# Substitutions in a minibinder against antitoxin HicB

The target was antitoxin HicB from Nocardiopsaceae.

Target sequence: MALYEVRARKWENGWELRVPDVGVTWSPTLGDAPARAREFISAQLDREERTVHVDLQPHVSEELDQLAVEARRALHIADEAVRTASAKLREIVQGLSAAGLPLPDVAQYLGVPQQRLEELLRD

Starting binder sequence: SVEALIERFRRLSAEDQRRLHRRVSAEYLRLRERIESGGGDRPTAEEIERFRLAERLAFAFADEIIARRRRRQ

Structure prediction before any mutation:
Amino acid sequence: MALYEVRARKWENGWELRVPDVGVTWSPTLGDAPARAREFISAQLDREERTVHVDLQPHVSEELDQLAVEARRALHIADEAVRTASAKLREIVQGLSAAGLPLPDVAQYLGVPQQRLEELLRD
Amino acid sequence: SVEALIERFRRLSAEDQRRLHRRVSAEYLRLRERIESGGGDRPTAEEIERFRLAERLAFAFADEIIARRRRRQ
Repeated sequence: MALYEVRARKWENGWELRVPDVGVTWSPTLGDAPARAREFISAQLDREERTVHVDLQPHVSEELDQLAVEARRALHIADEAVRTASAKLREIVQGLSAAGLPLPDVAQYLGVPQQRLEELLRD
Repeated sequence: SVEALIERFRRLSAEDQRRLHRRVSAEYLRLRERIESGGGDRPTAEEIERFRLAERLAFAFADEIIARRRRRQ
């Protein structure tokens, strides 16, 4: 089993696929690129396709790739913040329930719609 | 001429096809780098034509390698 880095670069009518130490091929779409790369690598190295794994690295331009990295980082930070807030809400809801507050009062206390709390308690 | 090169490629052994494709891939990538970087100089018509030939061969040879393997399966 082997993992191959495949550098996919936007090129005219599709995507140039560069596989270091193996060669160059192409794909009409980025969505097809992993499968085409697997087939090409399998053929070029005379290996079974099921043993070939692809790590696709798409590249459009330095500027757009940089913006995409920044956007993905921002999304990751936001996802972590949502996860943290949900855990804190779960703790508070559990504590208020243990203190005897019915769910409608918990919702009013926290300023959170009751349906949202019901979803959180389902897990 | 390109079609003639592709037809000659088809007659090569599988091993020779793979070797030649690696060489054409490397040549394509070197020419691409020169044309895109250029050192400020515009590429000549000859350089562009050589690049386009290498491009066509690299992609066509890859397709033939894949097609050959499909016929064996």

Every structure and binding effect described here was predicted by computation, not measured.

## R to T at position 22, D to L at position 63

Binder R22 grazed target V22 and Q44, while binder D63 formed a hydrogen bond with target W26 and a salt bridge with target R36. Under these substitutions, predicted binding was worse, so the starting design remained the parent sequence, which only an improved candidate could replace. T22 hydrogen-bonded to target Q44, but L63 kept neither polar interaction, probably the greater cost.

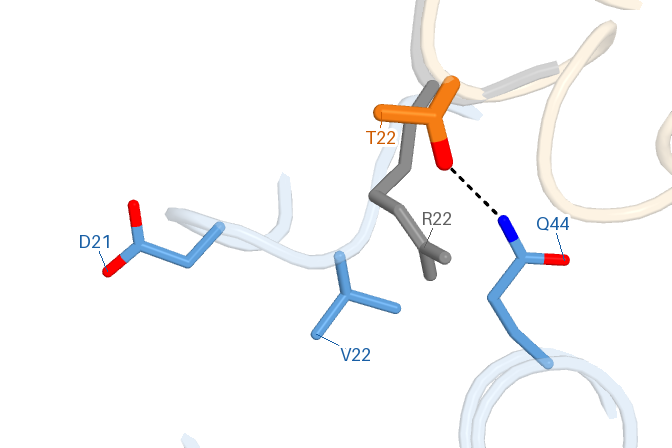
R (gray) to T (orange) at position 22, with target D21, V22 and Q44 in blue. Dashes in these pictures mark polar contacts in a single prediction; only those that persist from model to model count as bonds in the text.

## R to D at position 18, S to L at position 25, E to D at position 36

Binder R18 lay against target Q44, binder S25 hydrogen-bonded to the backbone of target V24, and binder E36 paired with target R9. Predicted affinity worsened greatly. The candidate could not be placed reliably on the target, so its contacts were unknown, although leucine could not have supplied the serine's hydroxyl.

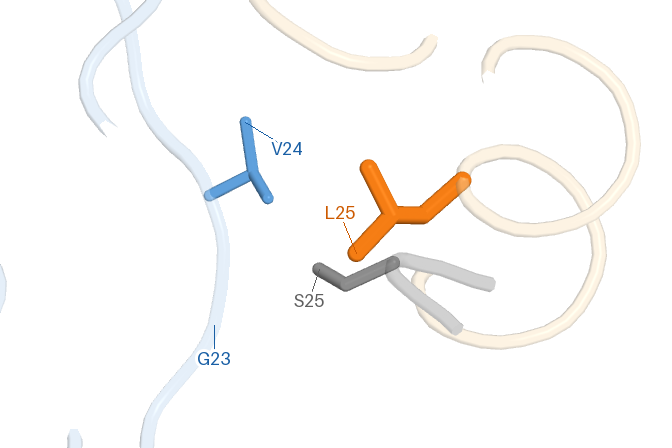
S to L at position 25, with target G23 and V24.

## H to Q at position 21, E to Q at position 55

Binder H21 touched target F40 and hydrogen-bonded to the backbone of target V24; binder E55 hydrogen-bonded to target W11, near target E12. For this pair, predicted binding was higher, and the candidate became the parent sequence. Q21 kept both contacts and added a hydrogen bond to target Q44, while neutral Q55 rested on target W11. The extra bond, relief of repulsion from target E12, or both may have helped.

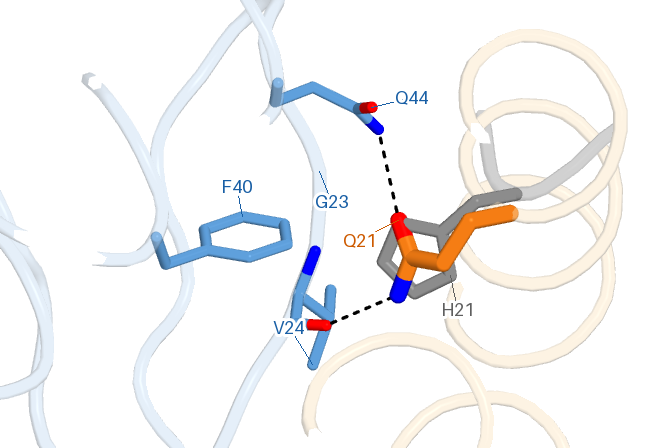
H to Q at position 21, with target V24, F40 and Q44.

## F to A at position 59, I to V at position 65, R to K at position 69

Binder F59 covered target W11, E16 and V24 through W26. Binder I65 touched target A43, and binder R69 engaged target S42, A43, D46 and R47. The predicted effect was that binding became neither stronger nor weaker. A59 touched only target W26, but binder Y28 and Q55 also settled against that ring, perhaps compensating. V65 still reached target A43, and K69 preserved the salt bridge to target D46.

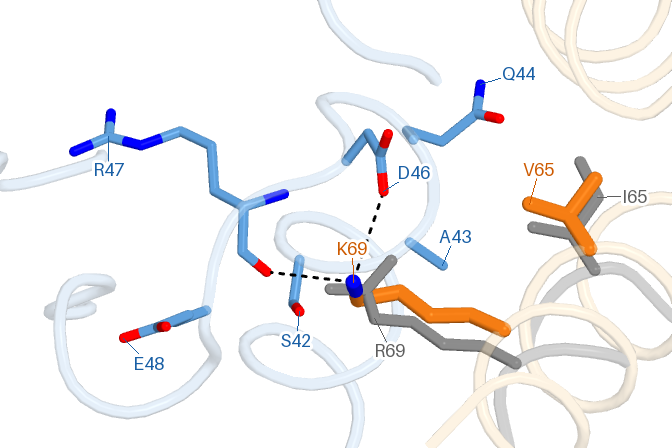
R to K at position 69 and I to V at position 65, with target S42, A43, D46 and R47.

## R to A at position 18, D to T at position 63

Binder R18 held target Q44 through packing and a backbone hydrogen bond, and binder D63 engaged target W26 and R36. Under these substitutions, modelled binding was worse. A18 only brushed target Q44, and T63 only brushed target W26. Either loss could have mattered, though this was the second decline to accompany removal of the aspartate.

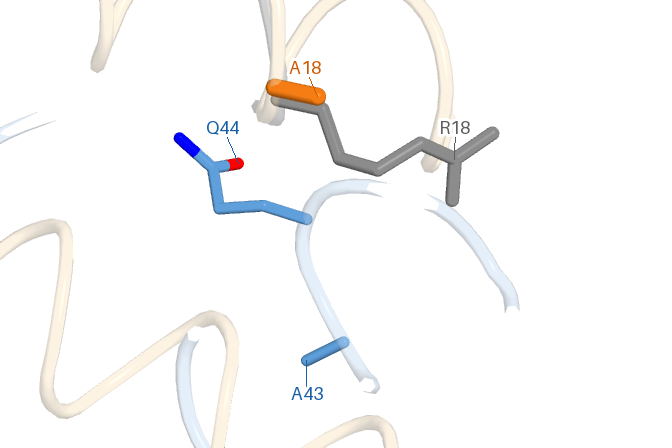
R to A at position 18, with target A43 and Q44.

## Q to L at position 21, Q to W at position 55

Binder Q21 hydrogen-bonded to target V24 and Q44, and binder Q55 rested on target W11. Computed affinity worsened. L21 packed against target F40 and Q44, and W55 against target W11 and E12. Nonpolar contact apparently did not replace the glutamine's hydrogen bonds, although the bulky tryptophan may also have disturbed its neighbours.

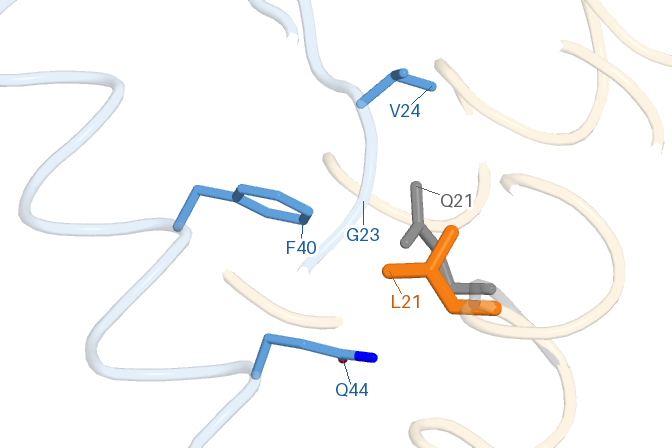
Q to L at position 21, with target V24, F40 and Q44.

## R to I at position 18, L to V at position 29

Binder R18 contacted target Q44, and binder L29 lay across target R18 and V24. For this candidate, predicted binding was steady. I18 still packed against target Q44, suggesting that a positive charge was dispensable there. V29 lost target V24, possibly offset by a new salt bridge between binder E33 and target R18.

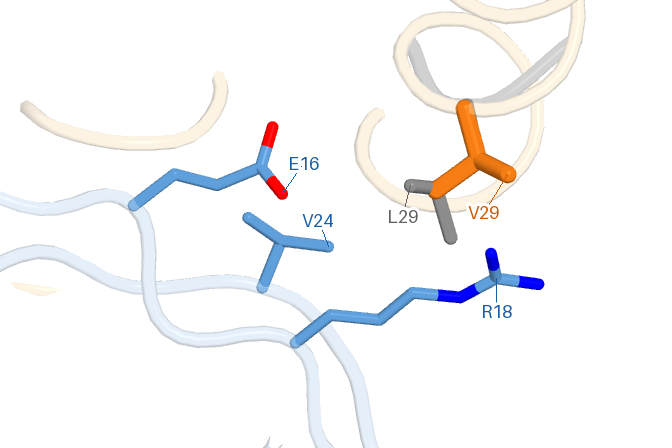
L to V at position 29, with target E16, R18 and V24.

## V to T at position 24, F to A at position 59, R to K at position 69

Binder V24 had no stable target contact, binder F59 covered the patch around target W26, and binder R69 paired with target D46. The expected effect was stronger binding, and all three substitutions entered the parent sequence. T24 stayed off the interface, K69 kept the salt bridge, and A59 touched only target W26. Binder Y28 gained target W11 and W26, perhaps using the vacated space, and binder F51 gained target W11. Binder D63 lost its hydrogen bond to target W26. The same substitutions at positions 59 and 69 had earlier appeared in a neutral candidate, and the contacts did not clearly explain the difference.

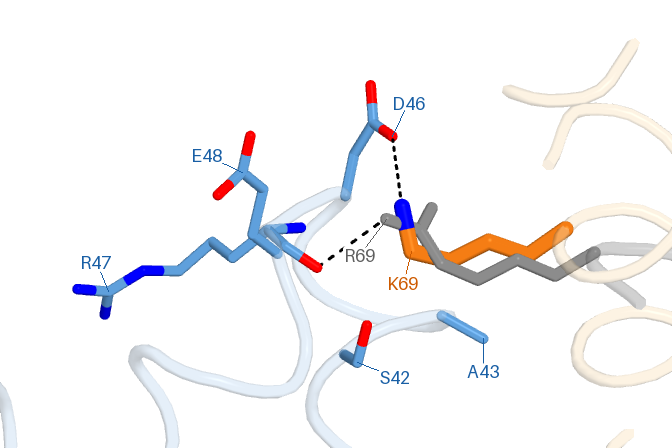
R to K at position 69, with target S42, A43, D46 and R47.

## I to V at position 35, D to G at position 41, A to V at position 58

Of these binder residues, only A58 consistently touched the target, at W26. Under the three substitutions, predicted binding was unaffected. V58 shifted to target V24, and new hydrogen bonds to the target's W11 and W26 may have balanced lost packing on those rings.

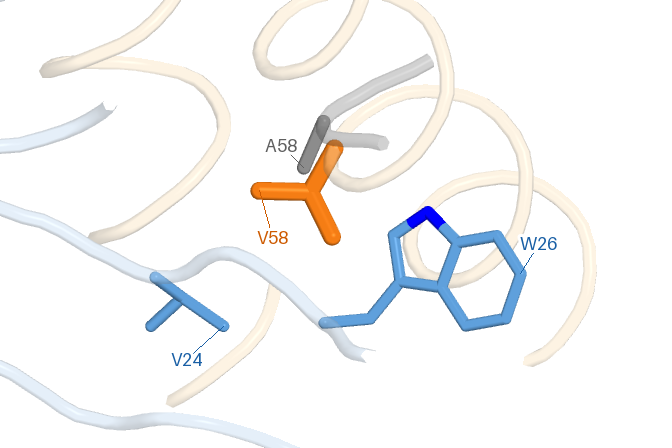
A to V at position 58, with target V24 and W26.

## L to R at position 29, K to S at position 69

Binder L29 touched target R18 and V24, while binder K69 reached target S42, A43, D46 and R47. Modelled affinity worsened sharply. S69 retained only target A43, giving up the salt bridge and a backbone hydrogen bond. R29 kept its packing but brought positive charge beside target R18, so both substitutions were plausible causes.

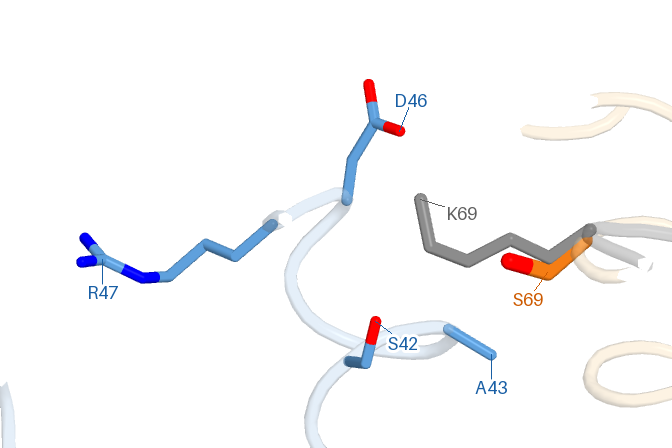
K to S at position 69, with target S42, A43, D46 and R47.

## F to Y at position 51, A to L at position 54, I to V at position 65

Binder F51 rested on target W11, binder A54 lacked a stable partner, and binder I65 touched target F40, A43 and Q44. For these substitutions, computed binding held steady. Y51 preserved the aromatic contact, L54 added none, and V65 lost only target F40, apparently a tolerable change.

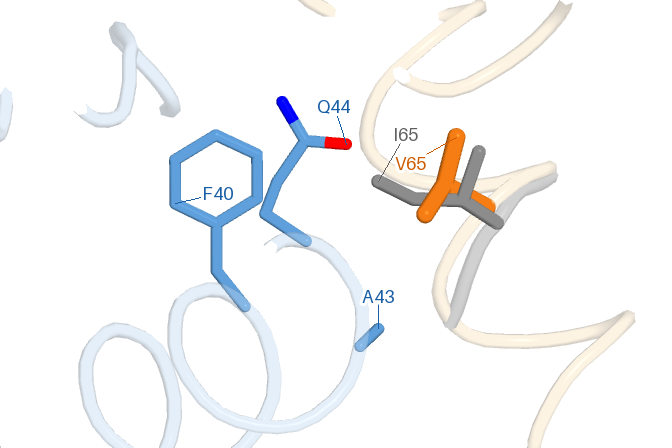
I to V at position 65, with target F40, A43 and Q44.

## I to V at positions 35 and 65

Binder I35 lay off the interface, whereas binder I65 met target F40, A43 and Q44. Binding was predicted to become neither stronger nor weaker. V35 gained no contact and V65 again lost target F40, suggesting that isoleucine's extra carbon contributed little.

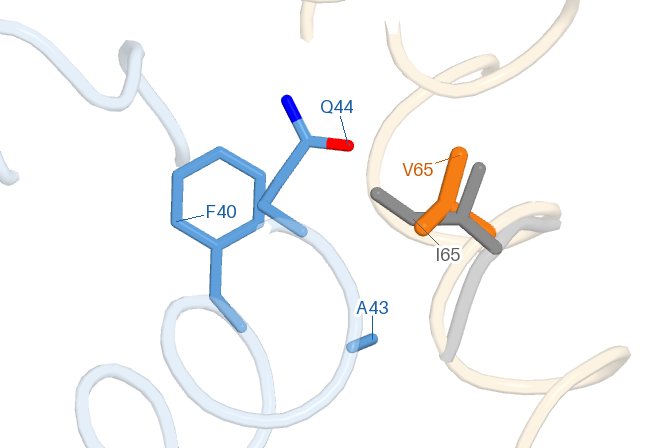
I to V at position 65, beside target F40, A43 and Q44.

## S to G at position 1, E to A at position 7, I to V at position 35

None of these binder residues had a lasting target contact. Under the substitutions, modelled binding was unaffected. Their replacements made none either, the probable reason for the tolerance.

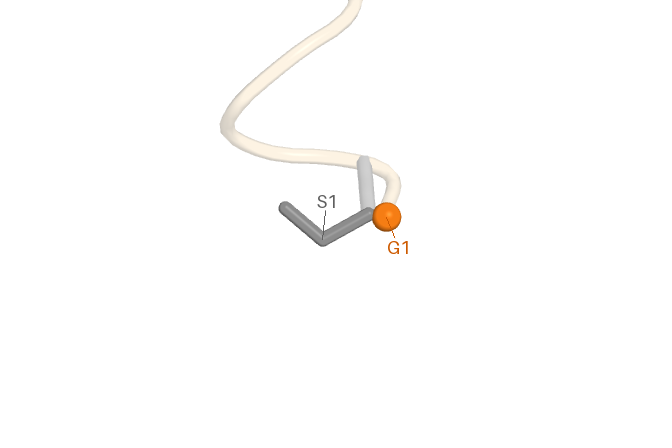
S to G at position 1, with no target residue near enough to draw.

## D to R at position 63, I to F at position 66

Binder D63 paired with target R36, and binder I66 nestled against target E39 and F40. Predicted affinity fell steeply. No dependable bound arrangement emerged; repulsion from target R36 and crowding by the phenylalanine were both possible explanations.

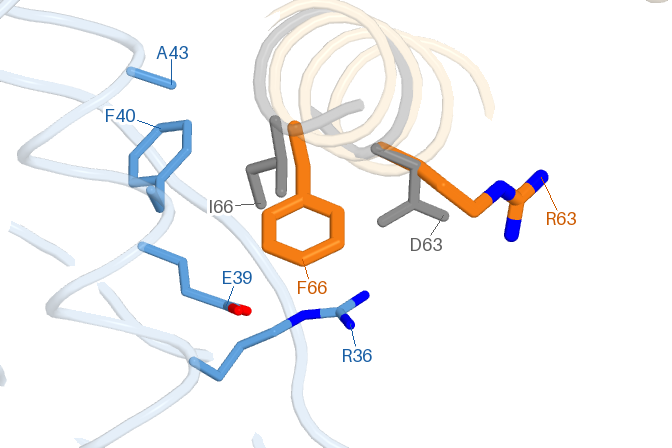
D to R at position 63 and I to F at position 66, overlaid on the parent's pose, with target R36, E39 and F40.

## R to A at position 22, L to E at position 29, E to K at position 36

Binder R22 only skimmed the target, binder L29 covered target R18 and V24, and binder E36 paired with target R9. For this candidate, predicted binding was much lower. A22 remained peripheral, E29 touched only target V24, and K36 lost the salt bridge. The reversed charge, or a carboxylate against nonpolar valine, may have been responsible.

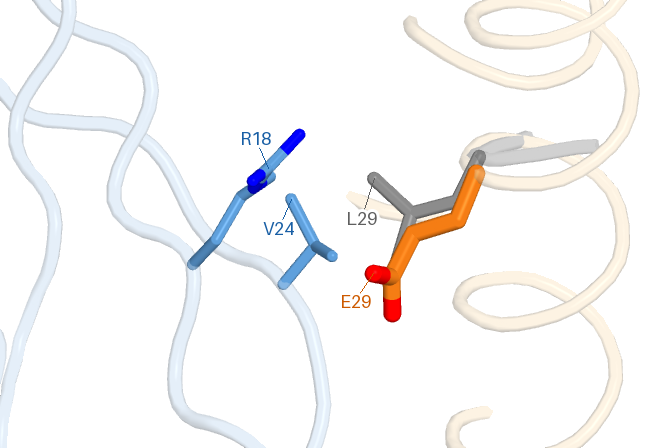
L to E at position 29, with target R18 and V24.

## L to W at position 29, R to H at position 32

Binder L29 touched target R18 and V24; binder R32 paired with target E16 despite the nearby target R9 and R18. The expected effect was far weaker binding. W29 extended onto target V19 and P20, while H32 hydrogen-bonded to target R9 but lost the salt bridge. That loss or the tryptophan's bulk probably outweighed the added contacts.

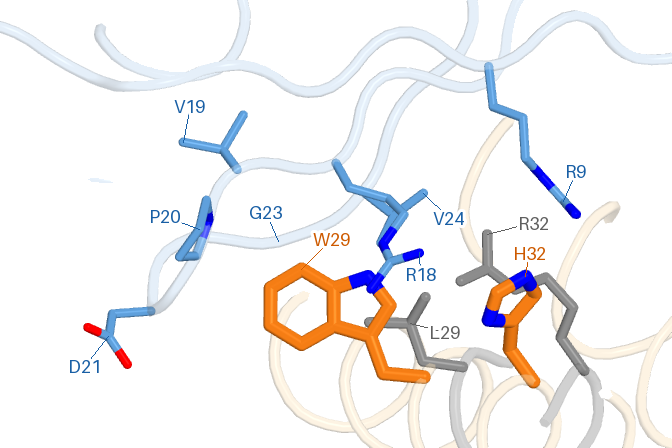
L to W at position 29 and R to H at position 32, with target R9, R18, V19, P20 and V24.

## R to E at position 18, A to E at position 59, R to H at position 72

Binder R18 and A59 touched target Q44 and W26 respectively, and binder R72 formed a salt bridge with target D46. Under these substitutions, computed binding was much worse. Both glutamates kept the packing, but E18 lacked the backbone hydrogen bond and H72 lost its partner. These losses, or the cost of partly burying a charge against tryptophan, could have explained the decline.

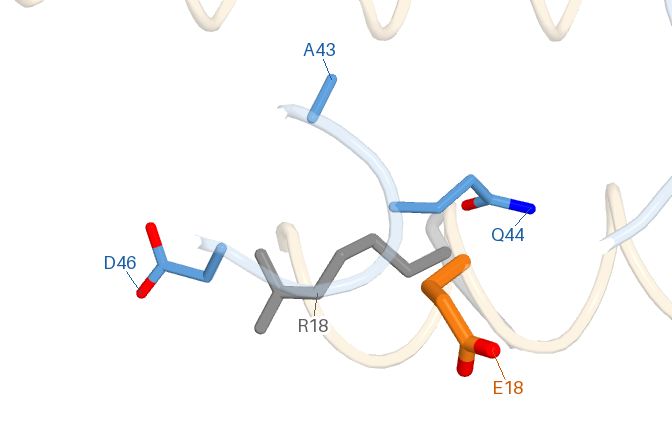
R to E at position 18, with target A43, Q44 and D46.

## A to E at position 26, I to V at position 65

Binder A26 had no persistent partner, and binder I65 touched target F40, A43 and Q44. Predicted affinity was maintained. E26 stayed off the interface, and V65 kept only target A43, which seemed to suffice.

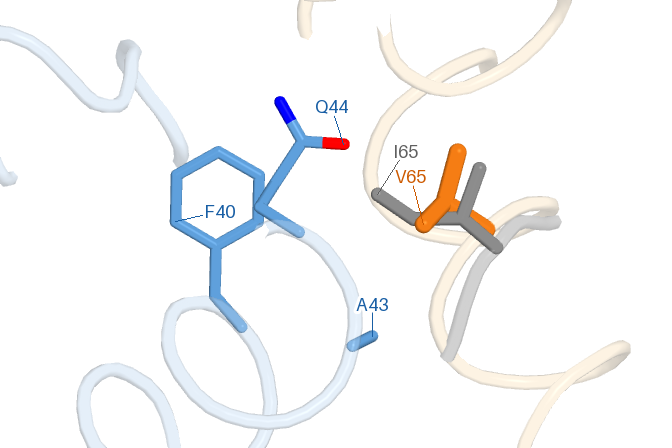
I to V at position 65, near target F40, A43 and Q44.

## Y to Q at position 28, R to K at position 70

Binder Y28 packed against target W11, E16, V24 and W26 and hydrogen-bonded to that glutamate; binder R70 paired with target E39. For this pair, modelled binding was lower. Q28 kept the hydrogen bond and K70 the salt bridge, leaving the lost aromatic packing as the likelier cause.

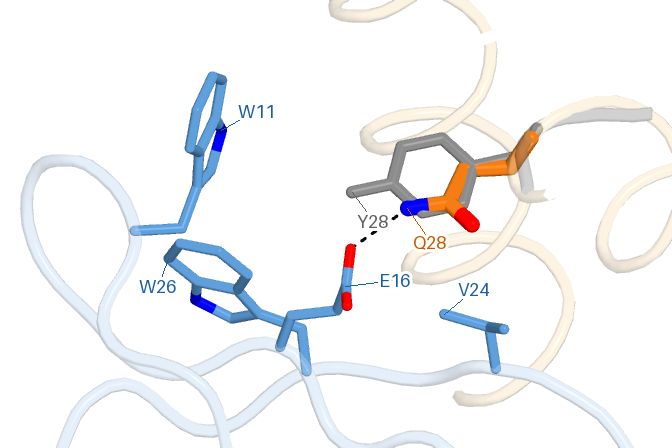
Y to Q at position 28, with target W11, E16, V24 and W26.

## The resulting design and the target's preferences

The best design was the eighth candidate, predicted to bind far better than the start. It carried H to Q at position 21, V to T at position 24, E to Q at position 55, F to A at position 59 and R to K at position 69.

Final binder sequence: SVEALIERFRRLSAEDQRRLQRRTSAEYLRLRERIESGGGDRPTAEEIERFRLAQRLAAAFADEIIARKRRRQ

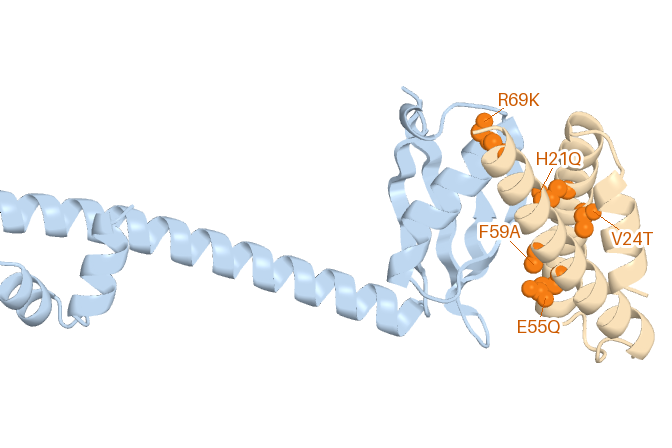
The final complex, with the target pale blue, the binder pale orange and the substituted side chains as orange spheres.

The binder's second and third helices carried the interface, although grouped substitutions left each position's role an inference. Facing the target's strands, the predictions favored hydrogen-bonding Q21 and S25 against the backbone of target V24, aromatic Y28 against the target's tryptophans, and a modest aliphatic residue at position 29. Neutral Q55 and small A59 suited the region around target W26, while aliphatic residues at positions 65 and 66 suited the target's helix.

The predictions also favored complementary charges: binder R32 with target E16, binder E36 with target R9, binder D63 with target R36, a basic residue at position 70 with target E39, and basic residues at positions 69 and 72 with target D46. They disfavored candidates that broke these pairs, put leucine at position 21 or 25, placed charge or bulk at position 29, or introduced acids at position 18 or 59.